How does a small helical protein grip a surface where greasy side chains lie among serines and positive charges? It has to cover the nonpolar patches while leaving polar groups either partnered or in water. That is the problem posed by this site on ribonuclease P protein subunit p14 from Endopterygota.

Target sequence: MTNYYYIDISLVFPYSSDLEITPVYFKKSVMDAGYQLFGQTFTSVDVDLLKYNEKEKRAVLRVPQSHYVKLRSSLSFVHTYADEKCYFRVHKASPLLLSLQGDSRSCGF

The starting design is a 65-residue minibinder that meets it with two helices: MSAAEKRKKAFEIVEYYDKELEKIMERLEEEAKKGMSEEEFDEQWEKETDALFAKPIADIRAVLN

Predicted starting complex, target first:
Amino acid sequence: MTNYYYIDISLVFPYSSDLEITPVYFKKSVMDAGYQLFGQTFTSVDVDLLKYNEKEKRAVLRVPQSHYVKLRSSLSFVHTYADEKCYFRVHKASPLLLSLQGDSRSCGF
Amino acid sequence: MSAAEKRKKAFEIVEYYDKELEKIMERLEEEAKKGMSEEEFDEQWEKETDALFAKPIADIRAVLN
């Protein structure tokens, strides 16, 4: 059985905070970050968006433990989205979903 | 260095830190069996992994430059 880490993360736009980012585009920005650093091998990584707050651009991601360092490192190199300056802010990461919120790991695909 | 070579080195760095992370998890799981609360487990895990995680970013940045 695959073990996971859960990441509470937001995409921050310091100069354009009113941009609208859908759940699909938020996940794409995450996958693109990994692709940028590690290439095609990252496209098969099973990253799930479990929860997304569009107003805050803040999500809970689920990532396989074997790809966590890869993903988290990749996110640190992101500086633009659609030509707007941005960065990812990791609020918390944990093997325990409940430590990030009240829900179990059961939904949000 | 070619982009492919840089990418290979980045994978090697990640593999090393993946193993370090596994060691932290295994130790904390044993402490949890001894009665560490879920809150204590999470606080310690976050503390140790935050301290660890700055290193792979720096190592990867050096390879890319």

All structures and outcomes here are computed, and none has been checked by experiment. Each variant mutates the binder and is compared with the running best.

## Positions 41 and 42

On helix 2, Phe41 touches target Pro95 and Leu96, while Asp42 forms a salt bridge with target Lys92 and hydrogen bonds with Ser94 and Ser99. What does Phe41Met + Asp42Trp do?

It is predicted to impair binding, and the variant cannot be placed reliably on the target. Tryptophan's bulk or the loss of the phenyl ring may be responsible, but neither mutation is tested alone.

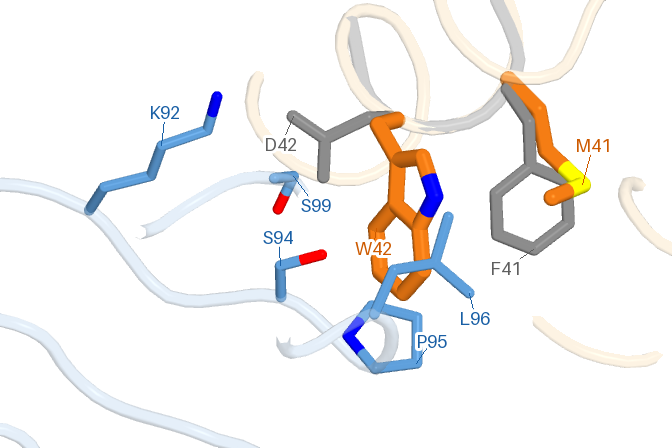
Phe41Met + Asp42Trp is overlaid on the earlier pose near target Lys92, Pro95 and Leu96, with old side chains gray, new ones orange and target residues blue. Dashes in these pictures mark polar contacts in a single prediction; the discussion ignores those that don't recur across predictions.

## Position 45

Trp45, on helix 2, lies against target Tyr5, Ala93, Ser94 and Pro95. How does Trp45Met fare?

This variant comes out behind in the prediction, with no dependable binding arrangement. A thin, flexible chain probably cannot replace the broad indole ring.

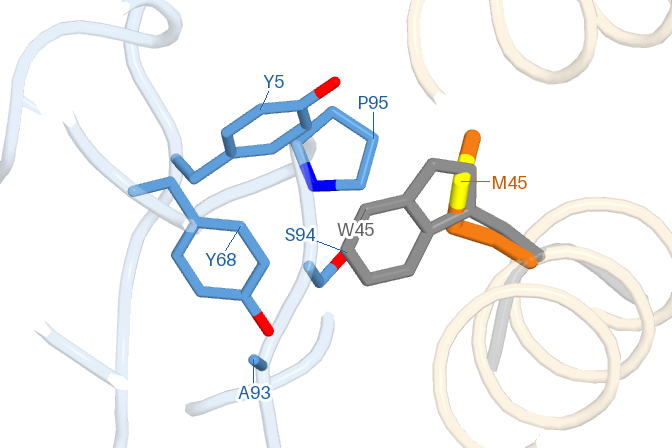
Trp45Met is overlaid on the earlier pose near target Tyr5, Ala93, Ser94 and Pro95.

## Positions 10 and 11

On helix 1, Ala10 and Phe11 both touch target Phe38, and Phe11 also reaches target Lys70. What follows from Ala10Ile + Phe11Asn?

The calculation favors the pair, which becomes the running best. Ile10 meets target Leu37 as well as Phe38, while Asn11 keeps only the Phe38 contact. Isoleucine's extra nonpolar surface may help, though either mutation could be responsible.

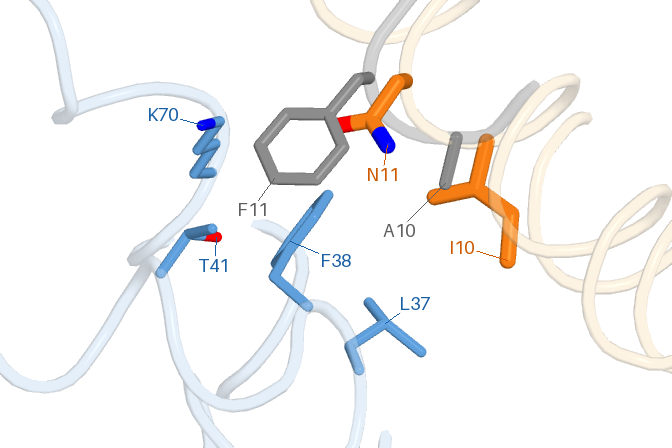
Ala10Ile + Phe11Asn is shown with target Leu37, Phe38 and Lys70.

## Position 42

Asp42 still pairs with target Lys92, Ser94 and Ser99. What happens when Asp42Leu removes its carboxylate?

Binding is predicted to improve, and the mutation is carried forward. Leu42 rests on Pro95 and Leu96 in a target loop, and binder Met25 regains a contact with target Tyr5. In this background, nonpolar contact seems to repay the lost polar bonds.

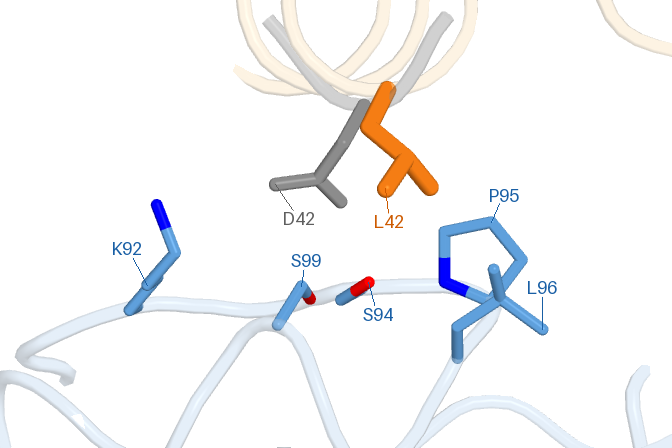
Asp42Leu appears beside target Lys92, Ser94, Pro95, Leu96 and Ser99.

## Position 64

Near the end of helix 2, Leu64 touches target Phe77. What does an aromatic ring bring in Leu64Phe?

The variant scores below the running best. Phe64 contacts target Leu37 instead of Phe77, suggesting that the ring does not fit where leucine sits.

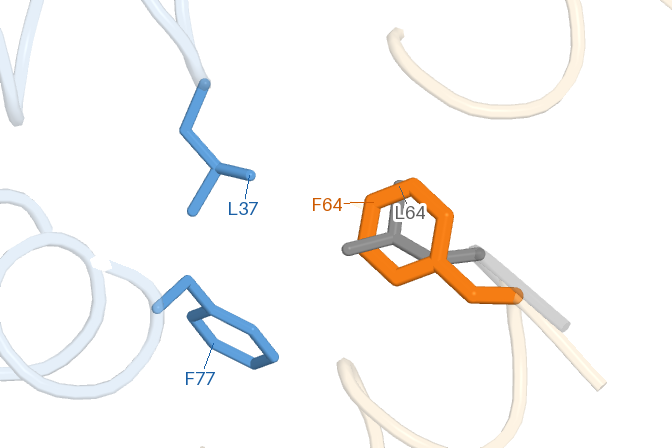
Leu64Phe is shown with target Leu37 and Phe77.

## Position 53

Phe53, midway along helix 2, faces Tyr68, Val69 and Arg72 on a target helix. How does Phe53Met compare?

It comes out far ahead in the prediction and becomes the running best. Met53 keeps those partners and adds target Ser73, while binder Pro56 gains contact with target Val69. A few contacts elsewhere lapse, but flexible methionine probably lets the helices settle together better than the rigid ring does.

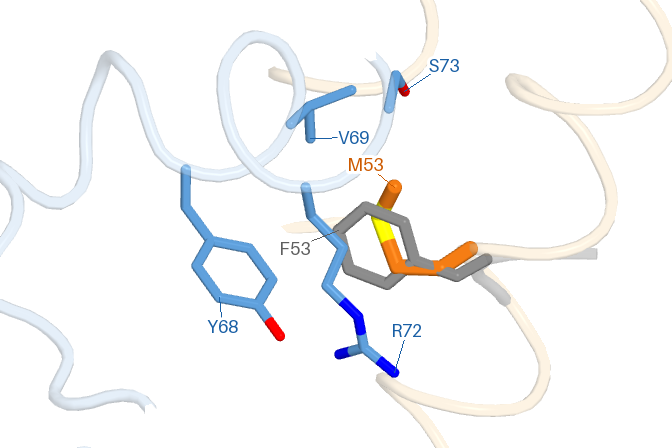
Phe53Met appears with target Tyr68, Val69, Arg72 and Ser73.

## Positions 57 and 60

Further along helix 2, Ile57 touches target Ser73, Ser76 and Phe77, and Ile60 shares Phe77. What comes of Ile57Met + Ile60Leu?

The calculation strongly disfavors it. Met57 retains only target Ser76, although Leu60 still meets Phe77. Binder Met53 loses target Ser73, and binder Arg7 loses its hydrogen bond to the target backbone. The branched shape of one or both isoleucines may help seat the whole binder.

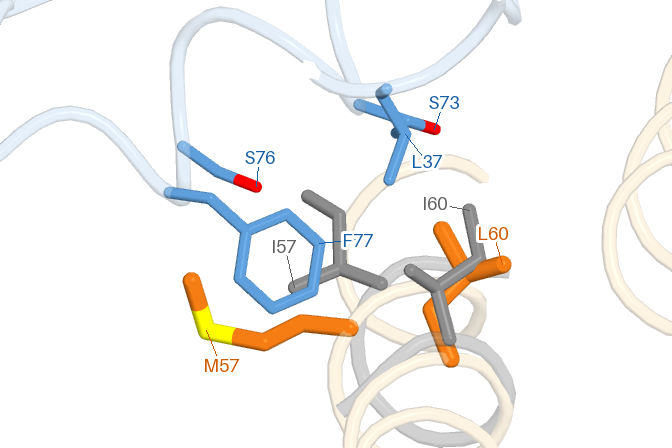
Ile57Met + Ile60Leu is shown near target Ser73, Ser76 and Phe77.

## Positions 15 and 21

On helix 1, Glu15 has no lasting partner on the target, whereas Leu21 touches target Tyr5, Tyr68 and Val69. Does Glu15Asp + Leu21Phe matter?

The prediction is about the same, so the running best stays. Asp15 is likewise unengaged, and Phe21 keeps target Tyr68 and Val69 but loses Tyr5.

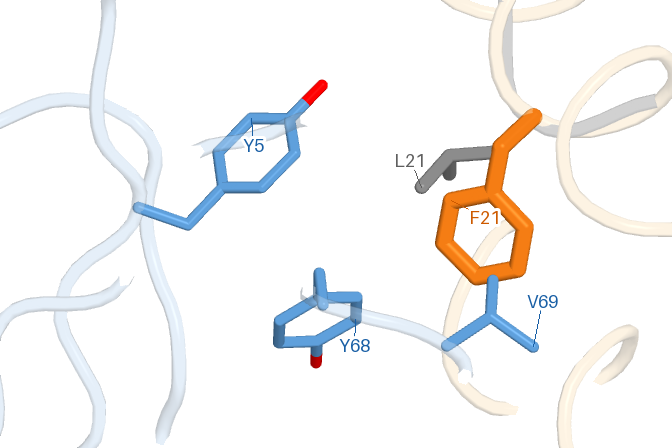
Leu21Phe, from the paired variant, appears with target Tyr5, Tyr68 and Val69.

## Position 21

What if Leu21Phe alone replaces the leucine beside target Tyr5, Tyr68 and Val69?

It scores roughly level with the running best and is not kept. The ring again touches target Tyr68 and Val69, where its larger surface may offset the loss of Tyr5.

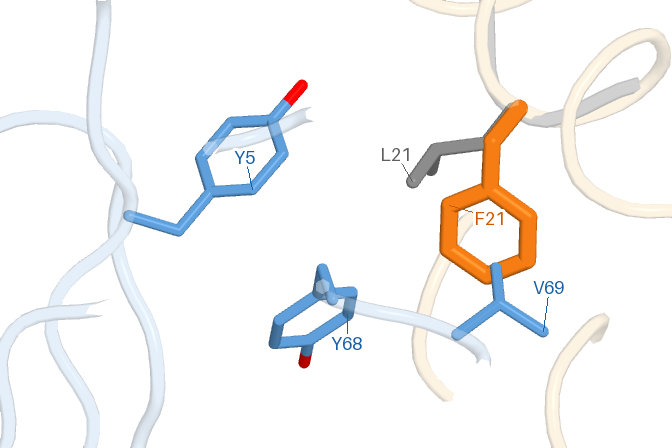
Leu21Phe alone is shown with target Tyr5, Tyr68 and Val69.

## Positions 18 and 25

Also on helix 1, Asp18 grazes target Ser66 and Val69, and Met25 lies against target Tyr5 and Pro95. How does Asp18Phe + Met25Glu fare?

Predicted binding hardly changes, and neither mutation is kept. Phe18 meets target Gln65 and Ser66. Glu25 gives up target Pro95 but touches Tyr5 and hydrogen-bonds to it, which may compensate.

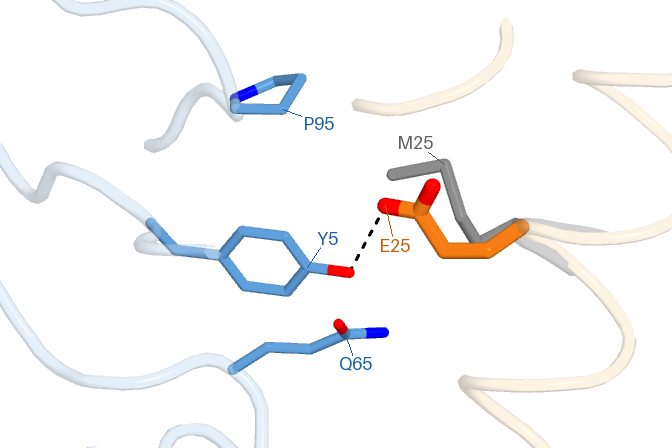
Met25Glu appears with target Tyr5, Gln65 and Pro95.

## Position 56

Pro56 sits within helix 2, against target Val69. Since proline often strains a helix, what does Pro56Thr do?

The calculation has no clear preference, so proline stays. Thr56 touches the same valine, suggesting that either compact side chain serves, although binder Met25 loses its target contacts.

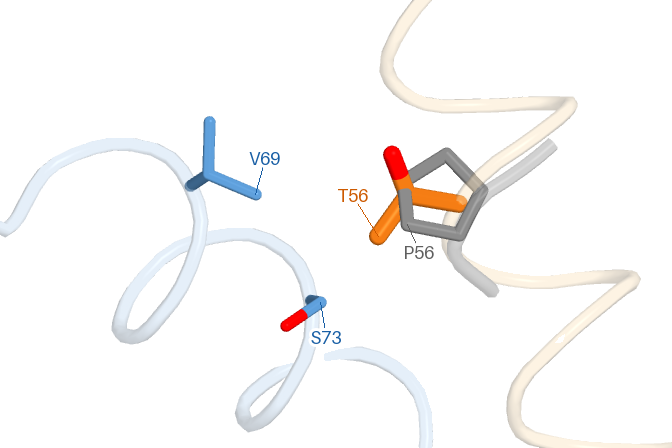
Pro56Thr is shown beside target Val69 and Ser73.

## Position 38

Early in helix 2, Glu38 only brushes target Leu96. What does the nonpolar replacement Glu38Leu change?

The variant scores about even and is set aside. Leu38 does settle against target Leu96, but the contact may be too peripheral to matter.

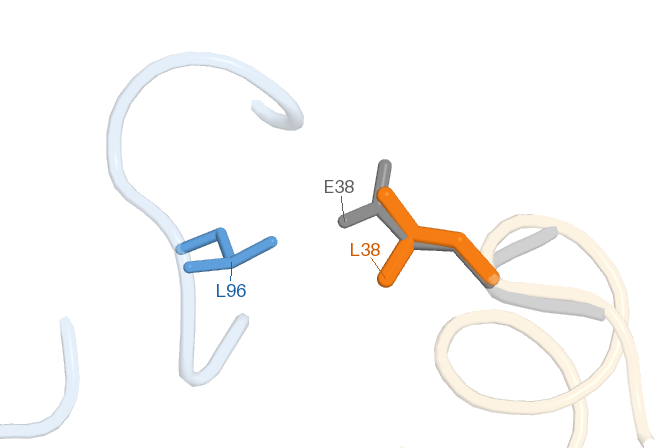
Glu38Leu appears next to target Leu96.

## Position 18

Asp18 makes only glancing contact with target Ser66 and Val69. What about the much larger side chain of Asp18Trp?

It leaves the prediction essentially unchanged and is not kept. Like phenylalanine here, Trp18 lies on target Gln65 and Ser66, polar residues that probably offer a ring little reward.

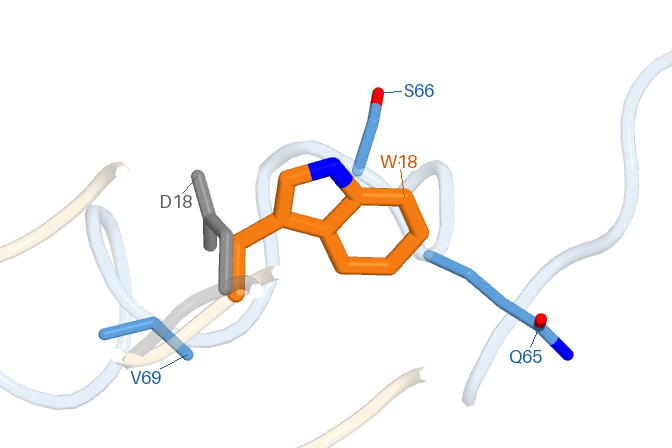
Asp18Trp is shown with target Gln65, Ser66 and Val69.

## Position 7

Arg7, on helix 1, hydrogen-bonds to the backbone of target Leu37 and leans on Phe38. How does Arg7Lys, which preserves the charge, compare?

The two score about alike, and arginine stays. Lys7 loses the bond and merely skims target Phe38 and Gly39, so that bond seems to contribute little by itself.

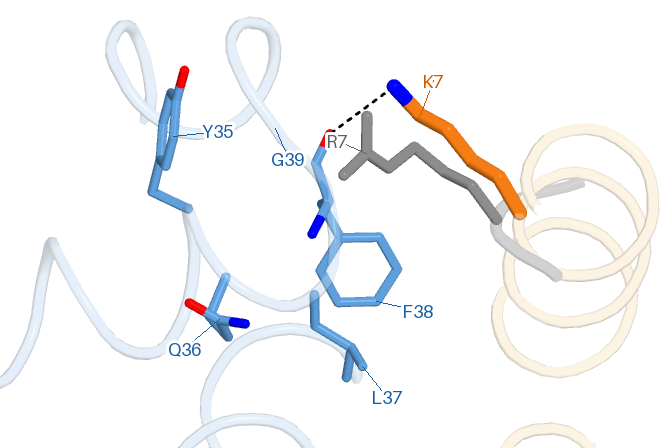
Arg7Lys appears near target Leu37, Phe38 and Gly39.

## Position 25

Met25 spans target Tyr5 and Pro95. What follows from Met25Leu?

It is predicted to impair binding greatly. Leu25 keeps both partners, so its own contacts do not explain the result. Elsewhere, binder Arg7, Leu42 and Met53 lose their links to target Leu37, Pro95 and Ser73, respectively. Since glutamate is tolerated in a paired variant, leucine's branching closer to the backbone may shift the binder.

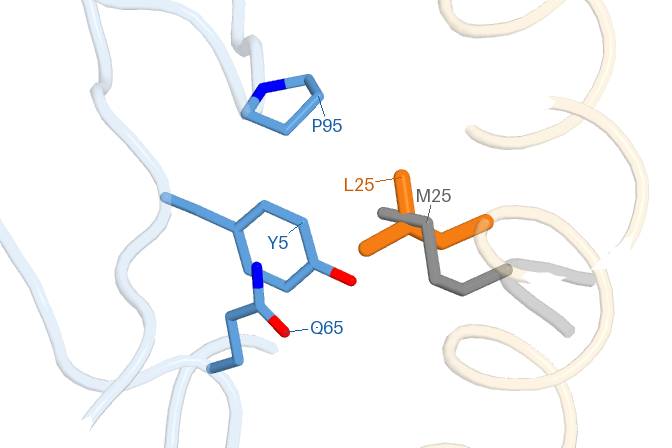
Met25Leu is shown with target Tyr5, Gln65 and Pro95.

## Position 42 again

Leu42 touches target Pro95 and Leu96. With Met53 now in the binder, what does the reversal Leu42Asp do?

It comes out about level in the prediction, and leucine stays. Asp42 recovers the salt bridge to target Lys92 and the hydrogen bonds to Ser94 and Ser99, and it touches Leu96. Leucine's earlier advantage apparently depends on the rest of the interface.

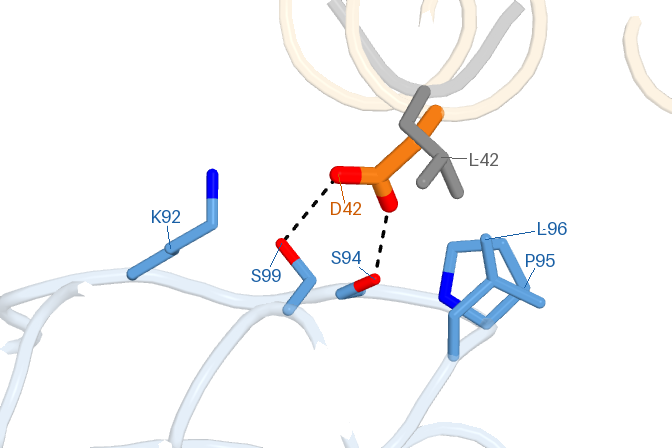
Leu42Asp appears with target Lys92, Ser94, Pro95, Leu96 and Ser99.

## Position 46

Glu46, on helix 2, forms a salt bridge with target Lys92. What happens with Glu46Ser?

Predicted binding is much the same, and glutamate stays. Ser46 hydrogen-bonds to the backbone of target Ala93, perhaps trading one polar link for another of similar worth.

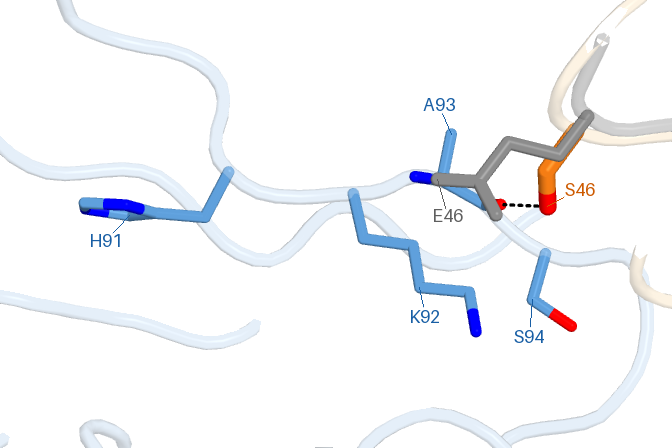
Glu46Ser is shown beside target Lys92 and Ala93.

## What the target wants

The best design overall carries Ala10Ile + Phe11Asn + Asp42Leu + Phe53Met and scores far above the start, with a confidently predicted interface: MSAAEKRKKINEIVEYYDKELEKIMERLEEEAKKGMSEEEFLEQWEKETDALMAKPIADIRAVLN

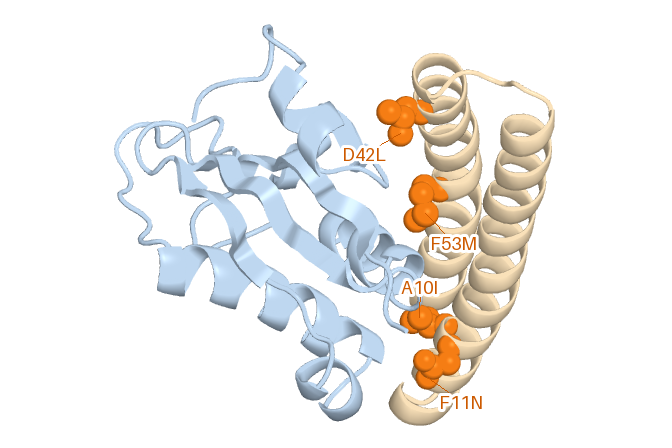
The final complex shows the target in pale blue and the binder in pale orange, with side chains that differ from the start as orange spheres.

The predictions favor a mostly nonpolar face whose shapes fit closely. On binder helix 2, that means broad Trp45 over target Tyr5 and Pro95, flexible Met53 against the target helix from Tyr68 to Ser73, and aliphatic Ile57, Ile60 and Leu64 around target Phe77. On helix 1, they favor the Ile10 and Asn11 pair beside target Phe38, and methionine over leucine at position 25. Binder Val14 also lies in this interface but is untested.

Binder position 42 accepts leucine or aspartate once Met53 is present, and the substitutions tried at 7, 15, 18, 21, 38, 46 and 56 make little predicted difference. The calculations argue against Trp45Met, Leu64Phe and Phe41Met + Asp42Trp, and most strongly against Met25Leu and Ile57Met + Ile60Leu, which preserve greasiness while changing shape.